The target is a YqcC-like domain-containing protein from Halomonadaceae, and the sequence used here may be just one domain of it. Its binding site combines helical surface with neighboring loops, offering nonpolar patches, exposed backbone and several charged side chains.

Target sequence: MNQRTRLSDALTRLEAAMRAADIWGQPTPSPQAFASLEPFALDSMEMAQWLRFVFVARLRTMLASAQPLPQGSSVAAAAEVYLPQMSMGARLPVIEVLREIDLILNDEDGTPALH

The binder is an antibody Fv, which starts as: VH: QVQLQQSDAELVKPGASVKISCKASGYTFTVLDMHWVKQKPEQGLEWIGYIIPYYGNTKYNEKFKGKATLTADKSSSTAYMQLNSLTSEDSAVYFCKMQRFGYWGQGTTLTVSS VL: DIVMTQSQKFMSTSLGNRVSVTCKASQNINGYLAWFQQKPGQSPKTLIYSASYRASGVPDRFTGSGSGTDFTLTINNVQSEDLAEYFCQQGYLLPWTFGGGTKLEIK

In silico complex, binder last:
């Protein structure tokens, strides 16, 4: 599968994992929160809000257009630090899909993974 | 609050290697990529590459493959750039930079002189 | 590689004037453009990212505009501390590339 198809499938699985962890249902951030200059907008929204309304939303928009995908992704690292620990038991599947997404985005030459 | 502190200026001979450090504070080192940029007087700025400290993987500008090697030490929150087989063309100021548009380190001057 | 061109290497102005620094990309970069200020002996400082958003702590007399391939940094009411070199950078496609810089001087 090519990078974009692998990413689309992984985003679907990320949403499913977040729903299973009961962290997909988030209030929409304020317009001011989207203007944050801080990494992951941590001064103005929660990590689960950022994952849904910024990360997933942005990547789905990029997939729907001809825009290049982001480089240098370490969102799994941020999730390990900033996701609430109260998501016990379901937290790990979210982190595992985020690691997969990071690897897809960080593919050195954009070539799909073999097999 | 975010601070990138680079190692001191280096004076080295042609053919040597040098390792420049960039110690990060004020944020969690593993959550953001670290970039390196070369600046020569009158020749401008060139992006060298980045490292993702969480994974250890790198990407390089093709012009710097074989010249630069990027590493990171998560336990000390420090990124490194090694430059090999130095020539006078490598004399420059080298910056670490958080993300593609983020904060810059203070710079490390490298002088390669016979 | 995407070539970033700053056609004016030097610009001269007087305090209080308005100046515009231009940057042209060799292809559409979809607004993924930053402007940096570098004062002599200092590291660069991010002024504008994503073409038009000011970085934290940057005075509002600095504005970024443009789209597609043509971008402009405008400095209104030029102050003495604005005497610096200004660079653009694209962040659309690897490798990231920079403009050649524009030095702002006062007559």
């Amino acid at each position: 599968m090519n990078q974009r198809t692998r990413l689309s499938d992984a985003l679907t699985r990320l949403e499913a994992a977040m729903r299973a962890a009961d962290i997909w249902g988030q209030p929409t951030p304020s317009p001011q929160a989207f203007a944050s200059l801080e990494p992951f907008a941590l001064d103005s929204m929660e990590m689960a809000q950022w994952l849904r309304f910024v990360f997933v939303a942005r990547l789905r928009t990029m997939l729907a257009s001809a825009q290049p995908l982001p480089q240098g992704s370490s969102v799994a690292a941020a999730a390990e630090v900033y996701l609430p620990q109260m998501s016990m038991g379901a937290r790990l599947p979210v982190i595992e899909v985020l690691r997969e997404i990071d690897l897809i985005l960080n593919d050195e030459d954009g070539t799909p993974a073999l097999h | 609050q975010v601070q990138l502190q680079q190692s001191d200026a280096e004076l080295v001979k042609p053919g040597a290697s040098v390792k420049i450090s960039c110690k990060a504070s004020g944020y969690t080192f593993t959550v953001l990529d670290m970039h390196w940029v070369k600046q020569k007087p009158e020749q401008g700025l060139e992006w060298i590459g980045y490292i993702i400290p969480y994974y250890g993987n790198t990407k390089y500008n093709e012009k710097f493959k074989g010249k630069a090697t990027l590493t990171a030490d998560k336990s000390s929150s420090t990124a490194y750039m090694q430059l090999n087989s130095l020539t006078s063309e490598d004399s420059a100021v080298y910056f670490c930079k958080m993300q593609r548009f983020g904060y810059w380190g203070q710079g490390t001057t490298l002088t390669v002189s016979s | 590689d995407i070539v970033m061109t700053q056609s004016q290497k030097f610009m001269s102005t007087s305090l209080g004037n308005r100046v515009s620094v231009t940057c042209k990309a060799s292809q559409n970069i979809n607004g993924y453009l930053a402007w940096f200020q570098q004062k002599p002996g200092q590291s660069p400082k991010t002024l504008i990212y994503s073409a038009s958003y000011r970085a934290s702590g940057v005075p509002d007399r600095f504005t970024g505009s443009g789209s597609g391939t043509d971008f402009t940094l405008t400095i209104n009411n030029v102050q003495s501390e604005d005497l610096a070199e200004y660079f653009c950078q694209q962040g659309y496609l690897l490798p990231w590339t920079f403009g050649g810089g524009t030095k702002l001087e006062i007559k």

Residues are numbered sequentially along each chain, not by an antibody numbering scheme. All structures and outcomes here are computed predictions, untested by experiment.

At the start, heavy-chain V31 sits against target F40, A77, A78 and Y82. Heavy-chain Y50, Y54 and Y55 hydrogen-bond to target Q71 and G72, E80 and R99, and D102, respectively. The light chain touches target L37, P68 and Q71. Each variant is built on the running best, initially this design, and its replacements carry forward only if it improves the prediction.

## Variant 1: heavy-chain D33K

The predicted binding outlook for heavy-chain D33K is negative. The aspartate only grazes target G72, and with lysine the complex has no reliable pose. A long, positive side chain may fit poorly beside this loop.

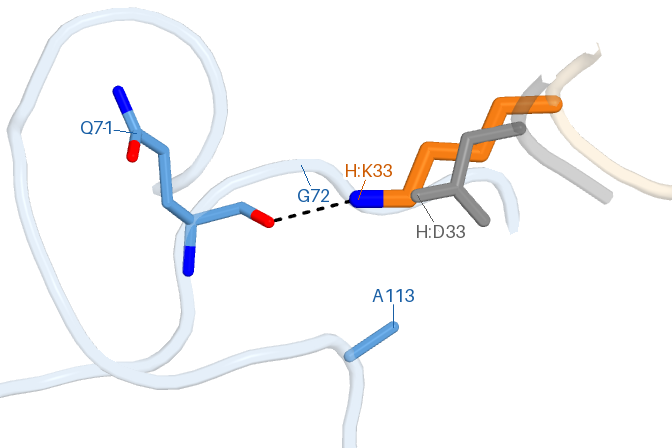
Heavy-chain D33K near target Q71, G72 and A113, with the old side chain gray, the new one orange and target residues blue. In every panel, a dashed line is a polar contact in that particular model; the description keeps to bonds found in a majority of the models.

## Variant 2: heavy-chain V31T/Y55W

In the model, heavy-chain V31T/Y55W appears to leave the antibody far worse at binding. The valine occupies the nonpolar patch around target F40, and the tyrosine hydrogen-bonds to target D102. The variant cannot be placed with confidence. Threonine adds polarity and tryptophan lacks the hydroxyl, so either could be responsible.

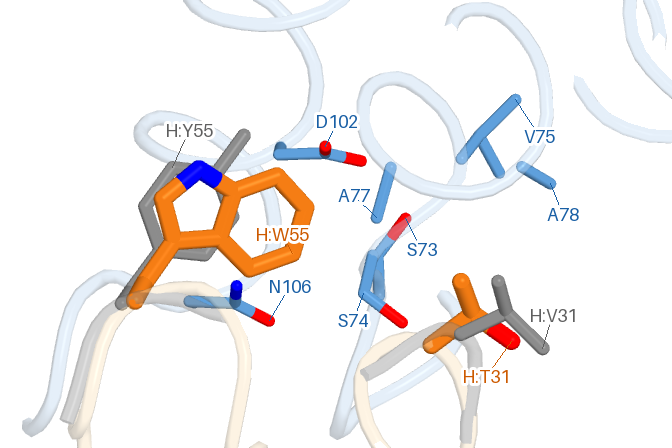
Heavy-chain V31T/Y55W laid onto the earlier pose, near target S74, A77, A78 and D102.

## Variant 3: light-chain Y32R/G91Q

When light-chain Y32R/G91Q is modeled, the complex is greatly stabilized. Previously, the tyrosine only brushes target M62 and the glycine has no steady partner. Now arginine rests on target T111 and glutamine on target P112. Heavy-chain Q99 also reaches target P112, and heavy-chain F101 meets target L37 and E38. Engaging the target's C-terminal tail plausibly explains the gain, and both replacements carry forward.

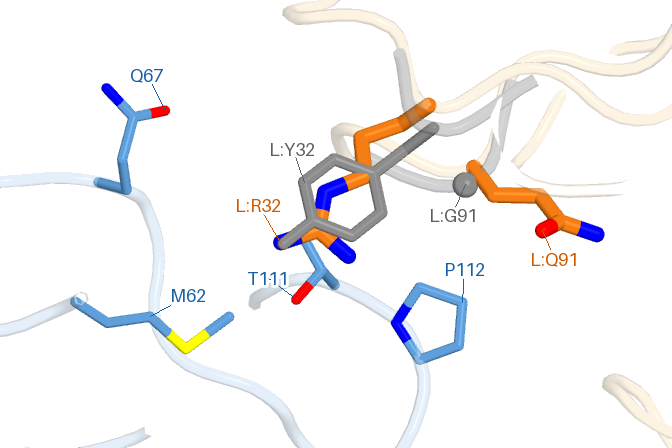
Light-chain Y32R/G91Q with target M62, Q67, T111 and P112.

## Variant 4: heavy-chain D33N, light-chain R32Y/S56R

Judged against the running best, heavy-chain D33N with light-chain R32Y/S56R improves predicted binding. Asparagine, which can donate a hydrogen bond where aspartate cannot, bonds to the backbone of target G72. The restored tyrosine covers target P112 as well as T111. Light-chain position 56 trades contact with target L37 for a salt bridge to target E38.

Some packing is lost, including that of heavy-chain Q99 on target P112 and heavy-chain F101 on target E38. All three replacements are kept, their separate contributions unknown.

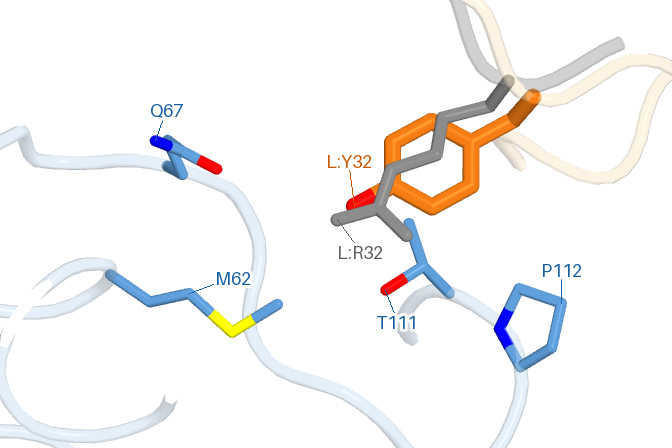
Light-chain R32Y with target M62, Q67, T111 and P112.

## Variant 5: heavy-chain T28Y/Y54W

The heavy-chain T28Y/Y54W variant, modeled with the target, is seemingly a weaker binder. The new tyrosine lies against target V81 and Y82, which threonine hardly reaches. Tryptophan, however, loses contact with target A76 and the hydrogen bonds to target E80 and R99. The added packing probably fails to repay those losses.

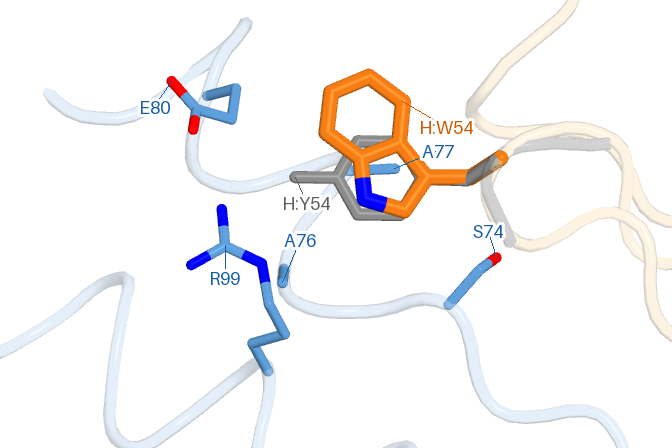
Heavy-chain Y54W among target A76, A77, E80 and R99.

## Variant 6: heavy-chain Y54V/Y55L, light-chain Y32S

For heavy-chain Y54V/Y55L with light-chain Y32S, the computed outlook is strongly negative. The heavy-chain tyrosines supply hydrogen bonds to target E80, R99 and D102, while the light-chain tyrosine covers target T111 and P112. No dependable pose emerges without them, perhaps because separate parts of the interface weaken at once.

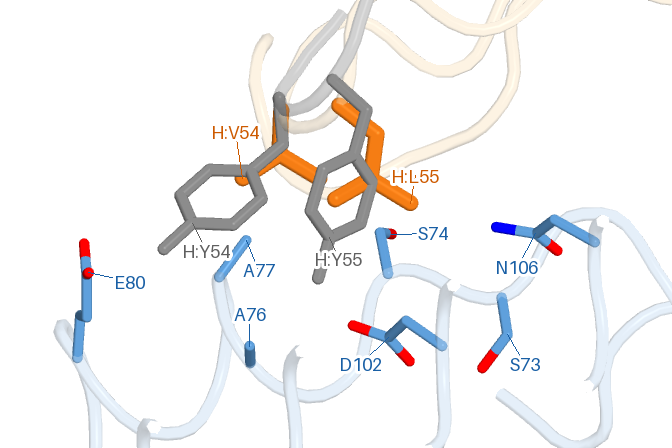
Heavy-chain Y54V/Y55L superimposed on the earlier pose, near target A76, E80 and D102.

## Variant 7: heavy-chain T28A/V31D/Y50H

Heavy-chain T28A/V31D/Y50H appears to leave the modeled antibody much worse at binding, and its placement is uncertain. The threonine has little contact to lose. Likelier causes are the charge that aspartate brings to the patch at target F40, and a histidine that may be too short to keep tyrosine's bonds to target Q71 and G72.

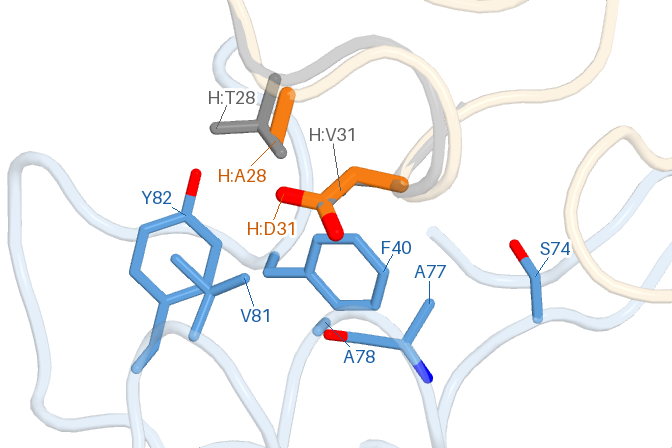
Heavy-chain T28A/V31D laid onto the earlier pose, near target F40, A78, V81 and Y82.

## Variant 8: heavy-chain Y54D/F101P, light-chain Y32R

Modeling heavy-chain Y54D/F101P with light-chain Y32R gives a greatly destabilized complex. Aspartate forms a salt bridge with target R99 but gives up target A76 and E80. Proline loses phenylalanine's contact with target H115, and arginine hydrogen-bonds to target T111 without covering P112. The new polar contacts apparently cannot compensate for the lost aromatic rings.

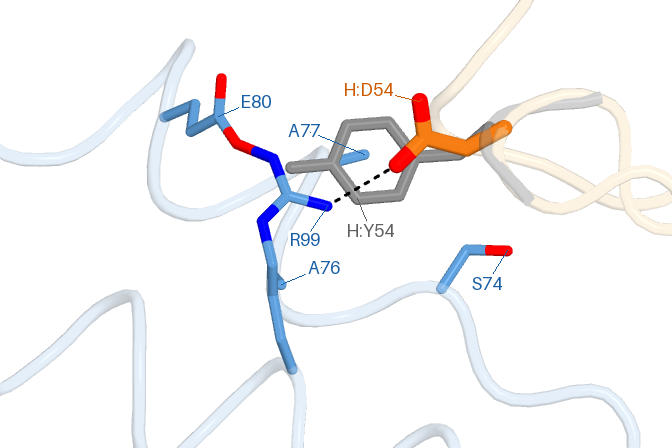
Heavy-chain Y54D among target A76, A77, E80 and R99.

## Variant 9: heavy-chain L32F

Relative to the running best, heavy-chain L32F diminishes predicted binding. Phenylalanine keeps leucine's contact with target P39 and adds F40. Elsewhere, heavy-chain K59 loses its bond to the target E108 backbone, and light-chain R56 no longer packs against target E38. The larger ring may shift the whole antibody, so that a local gain has distant costs.

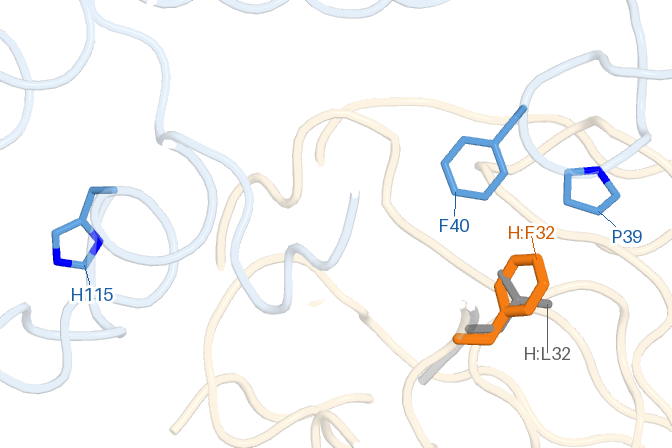
Heavy-chain L32F beside target P39, F40 and H115.

## Variant 10: heavy-chain K59Y, light-chain R56K

The variant combining heavy-chain K59Y and light-chain R56K looks a far weaker binder in the model. Tyrosine reaches target Q71 and N106 but forfeits the salt bridge to target D109 and the backbone bond to E108. The light-chain lysine retains the salt bridge to target E38 without arginine's packing. Light-chain Y32 and Q91 both slip off target P112, suggesting a looser hold on the tail.

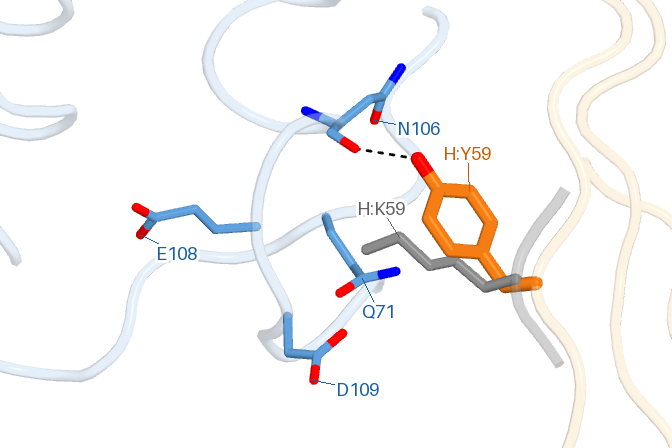
Heavy-chain K59Y with target Q71, N106, E108 and D109.

## Variant 11: heavy-chain R100Q, light-chain Y32W/W96V

The predicted outlook for heavy-chain R100Q with light-chain Y32W/W96V is unfavorable. The arginine only skims target A113 and L114, and glutamine finds no steady partner. The light-chain losses probably matter more: the new tryptophan leaves target T111 and P112, and valine loses the old tryptophan's contacts with target Q71 and P112. Heavy-chain Y50 also disengages from target Q71.

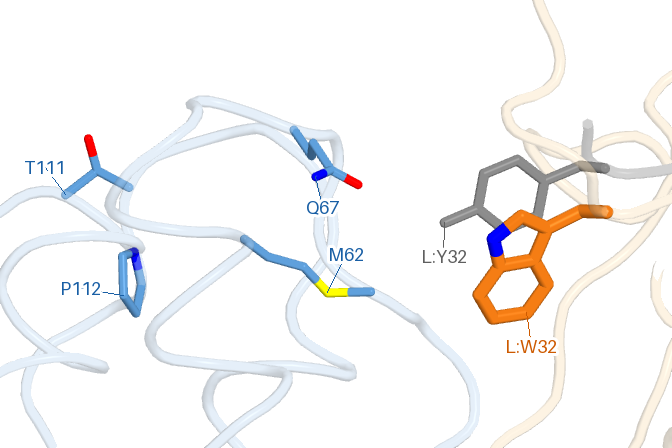
Light-chain Y32W with target M62, Q67, T111 and P112.

## Variant 12: heavy-chain K59H, light-chain Y32T

In the model, heavy-chain K59H with light-chain Y32T appears to worsen binding. Histidine hydrogen-bonds to target D109, but lysine's salt bridge there and its bond to the target E108 backbone disappear. Threonine loses the tyrosine's contacts with target T111 and P112. Both reduced charge and reduced reach may contribute.

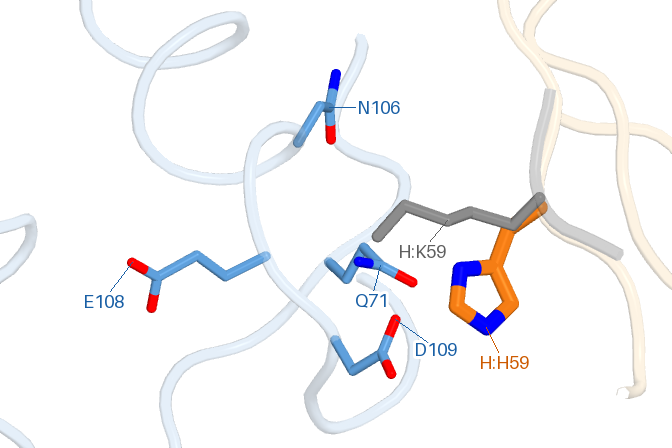
Heavy-chain K59H with target Q71, N106, E108 and D109.

## Variant 13: heavy-chain Q99E

When heavy-chain Q99E is modeled, the complex is stabilized. Glutamine hydrogen-bonds to both the backbone and side chain of target H115. Glutamate keeps only the side-chain bond, while heavy-chain F101 regains target E38. A carboxylate may be the better partner for histidine, although the contacts alone do not establish this. The replacement joins the running best.

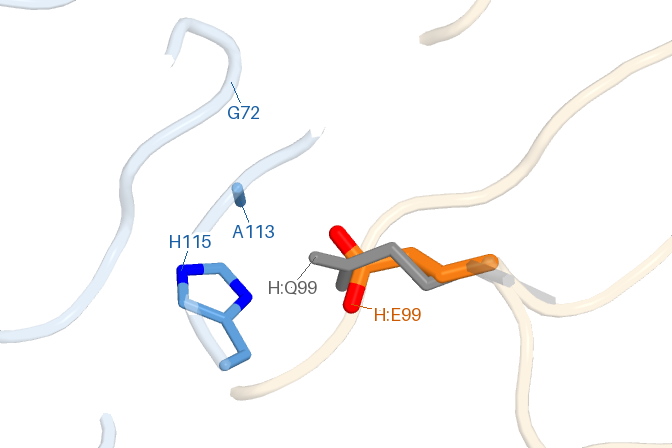
Heavy-chain Q99E near target G72, A113 and H115.

## Variant 14: heavy-chain Y55F

Compared with the running best, heavy-chain Y55F sharply reduces predicted binding. Tyrosine lies against target S74 and D102 and hydrogen-bonds to the latter, whereas phenylalanine only brushes target R99 and D102. Heavy-chain E99 also loses its bond to target H115, though light-chain R56 gains a salt bridge to target D43. Since only a hydroxyl is removed, its bond to target D102 is probably an anchor.

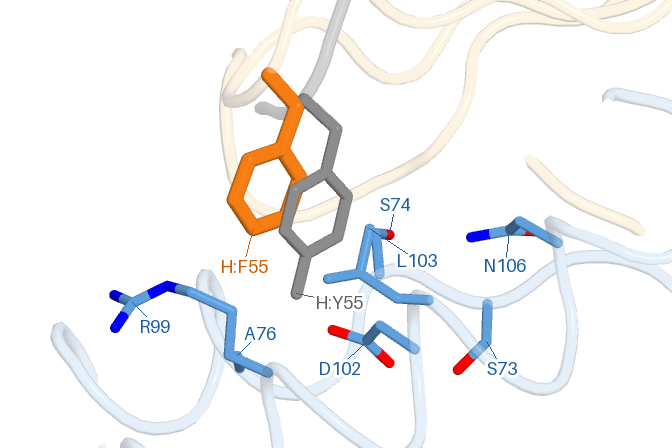
Heavy-chain Y55F among target S74, R99, D102 and N106.

## Variant 15: heavy-chain V31D/Y54Q

Modeled with the target, the heavy-chain V31D/Y54Q variant seems a much weaker binder, with no trustworthy pose. The valine and tyrosine together cover target F40, A76, A77, A78 and E80. A charged aspartate and a flexible, polar glutamine presumably suit this largely nonpolar surface poorly, although their effects cannot be separated.

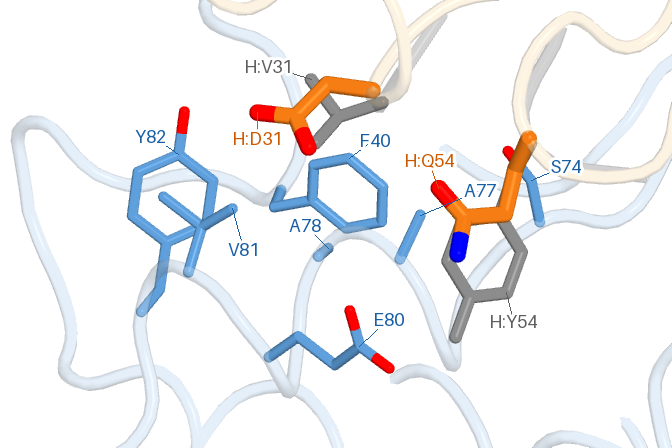
Heavy-chain V31D/Y54Q superimposed on the earlier pose, near target F40, A77, A78 and E80.

## Variant 16: light-chain Q91I/L94H

The computed binding outlook for light-chain Q91I/L94H is negative. Isoleucine preserves glutamine's contact with target P112, while histidine exchanges leucine's packing on target D109 for a hydrogen bond to target Q71. The cost may be indirect, since light-chain W96 loses target Q71 and heavy-chain E99 loses its bond to target H115.

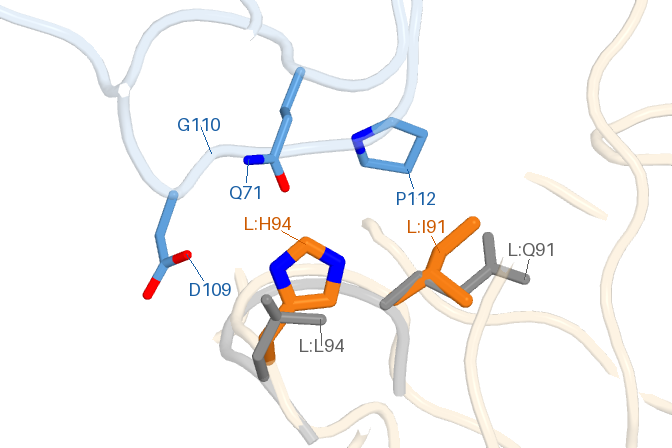
Light-chain Q91I/L94H with target Q71, D109, G110 and P112.

## Variant 17: heavy-chain V31A, light-chain R56S/Q91D

Heavy-chain V31A with light-chain R56S/Q91D appears to leave the modeled antibody worse at binding. Alanine keeps target F40, A78 and the backbone hydrogen bond to S74, but misses A77. Serine gives up the salt bridge to target E38. Aspartate still touches target P112, but adds negative charge near an acidic stretch of the tail. Any of these could contribute.

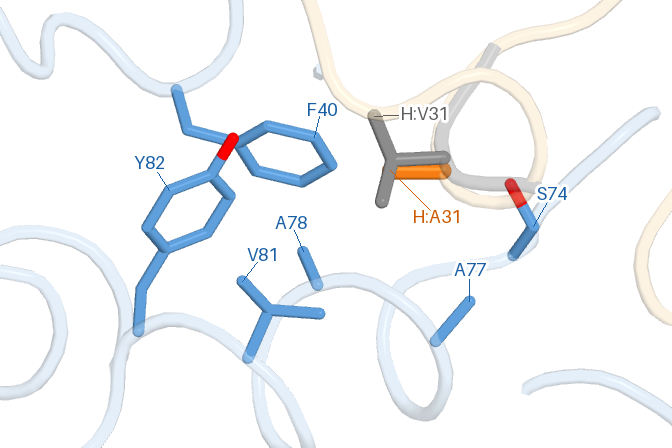
Heavy-chain V31A among target F40, S74, A77 and A78.

## The resulting design

The best design overall is variant 13, which carries heavy-chain D33N/Q99E and light-chain S56R/G91Q, with light-chain Y32 restored. It is predicted to bind far better than the starting design, and its interface is modeled with confidence.

Final sequence: VH: QVQLQQSDAELVKPGASVKISCKASGYTFTVLNMHWVKQKPEQGLEWIGYIIPYYGNTKYNEKFKGKATLTADKSSSTAYMQLNSLTSEDSAVYFCKMERFGYWGQGTTLTVSS VL: DIVMTQSQKFMSTSLGNRVSVTCKASQNINGYLAWFQQKPGQSPKTLIYSASYRARGVPDRFTGSGSGTDFTLTINNVQSEDLAEYFCQQQYLLPWTFGGGTKLEIK

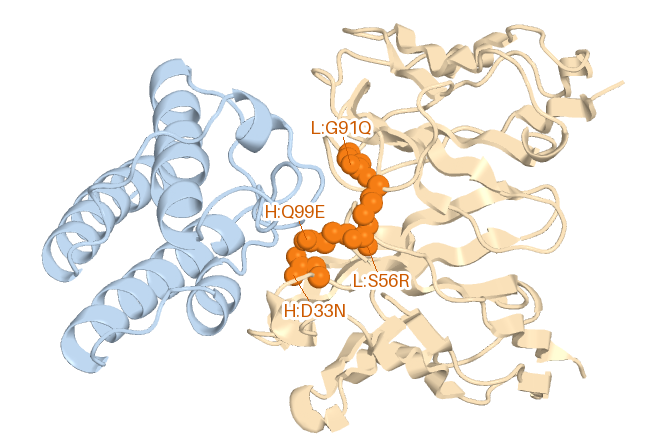
The whole final complex, with the target pale blue, the binder pale orange and side chains that differ from the start as orange spheres.

## What this target wants from a binder

The predictions favor a heavy-chain core of tyrosines that both pack and hydrogen-bond: Y50 at target Q71 and G72, Y54 at target E80 and R99, and Y55 at target D102. The evidence is cleanest for the heavy-chain Y55 hydroxyl. Beside them, modest nonpolar side chains at heavy-chain positions 31 and 32 suit the patch formed by target P39, F40, A77 and A78.

Around this core, the favored designs hold the target's loops and tail. Light-chain Y32, Q91 and W96 gather on target P112, heavy-chain E99 and F101 engage target H115, and heavy-chain N33 bonds to the target G72 backbone. Long, positive side chains meet the acidic edges, with heavy-chain K59 at target D109 and light-chain R56 at target E38. Most of these preferences come from combined replacements and are therefore less certain.

The predictions argue against aspartate at heavy-chain position 31, a bulky ring at 32, lysine at 33, and replacing the core tyrosines, even with other aromatics. They also caution against gaining one local contact at the expense of established ones elsewhere in the interface.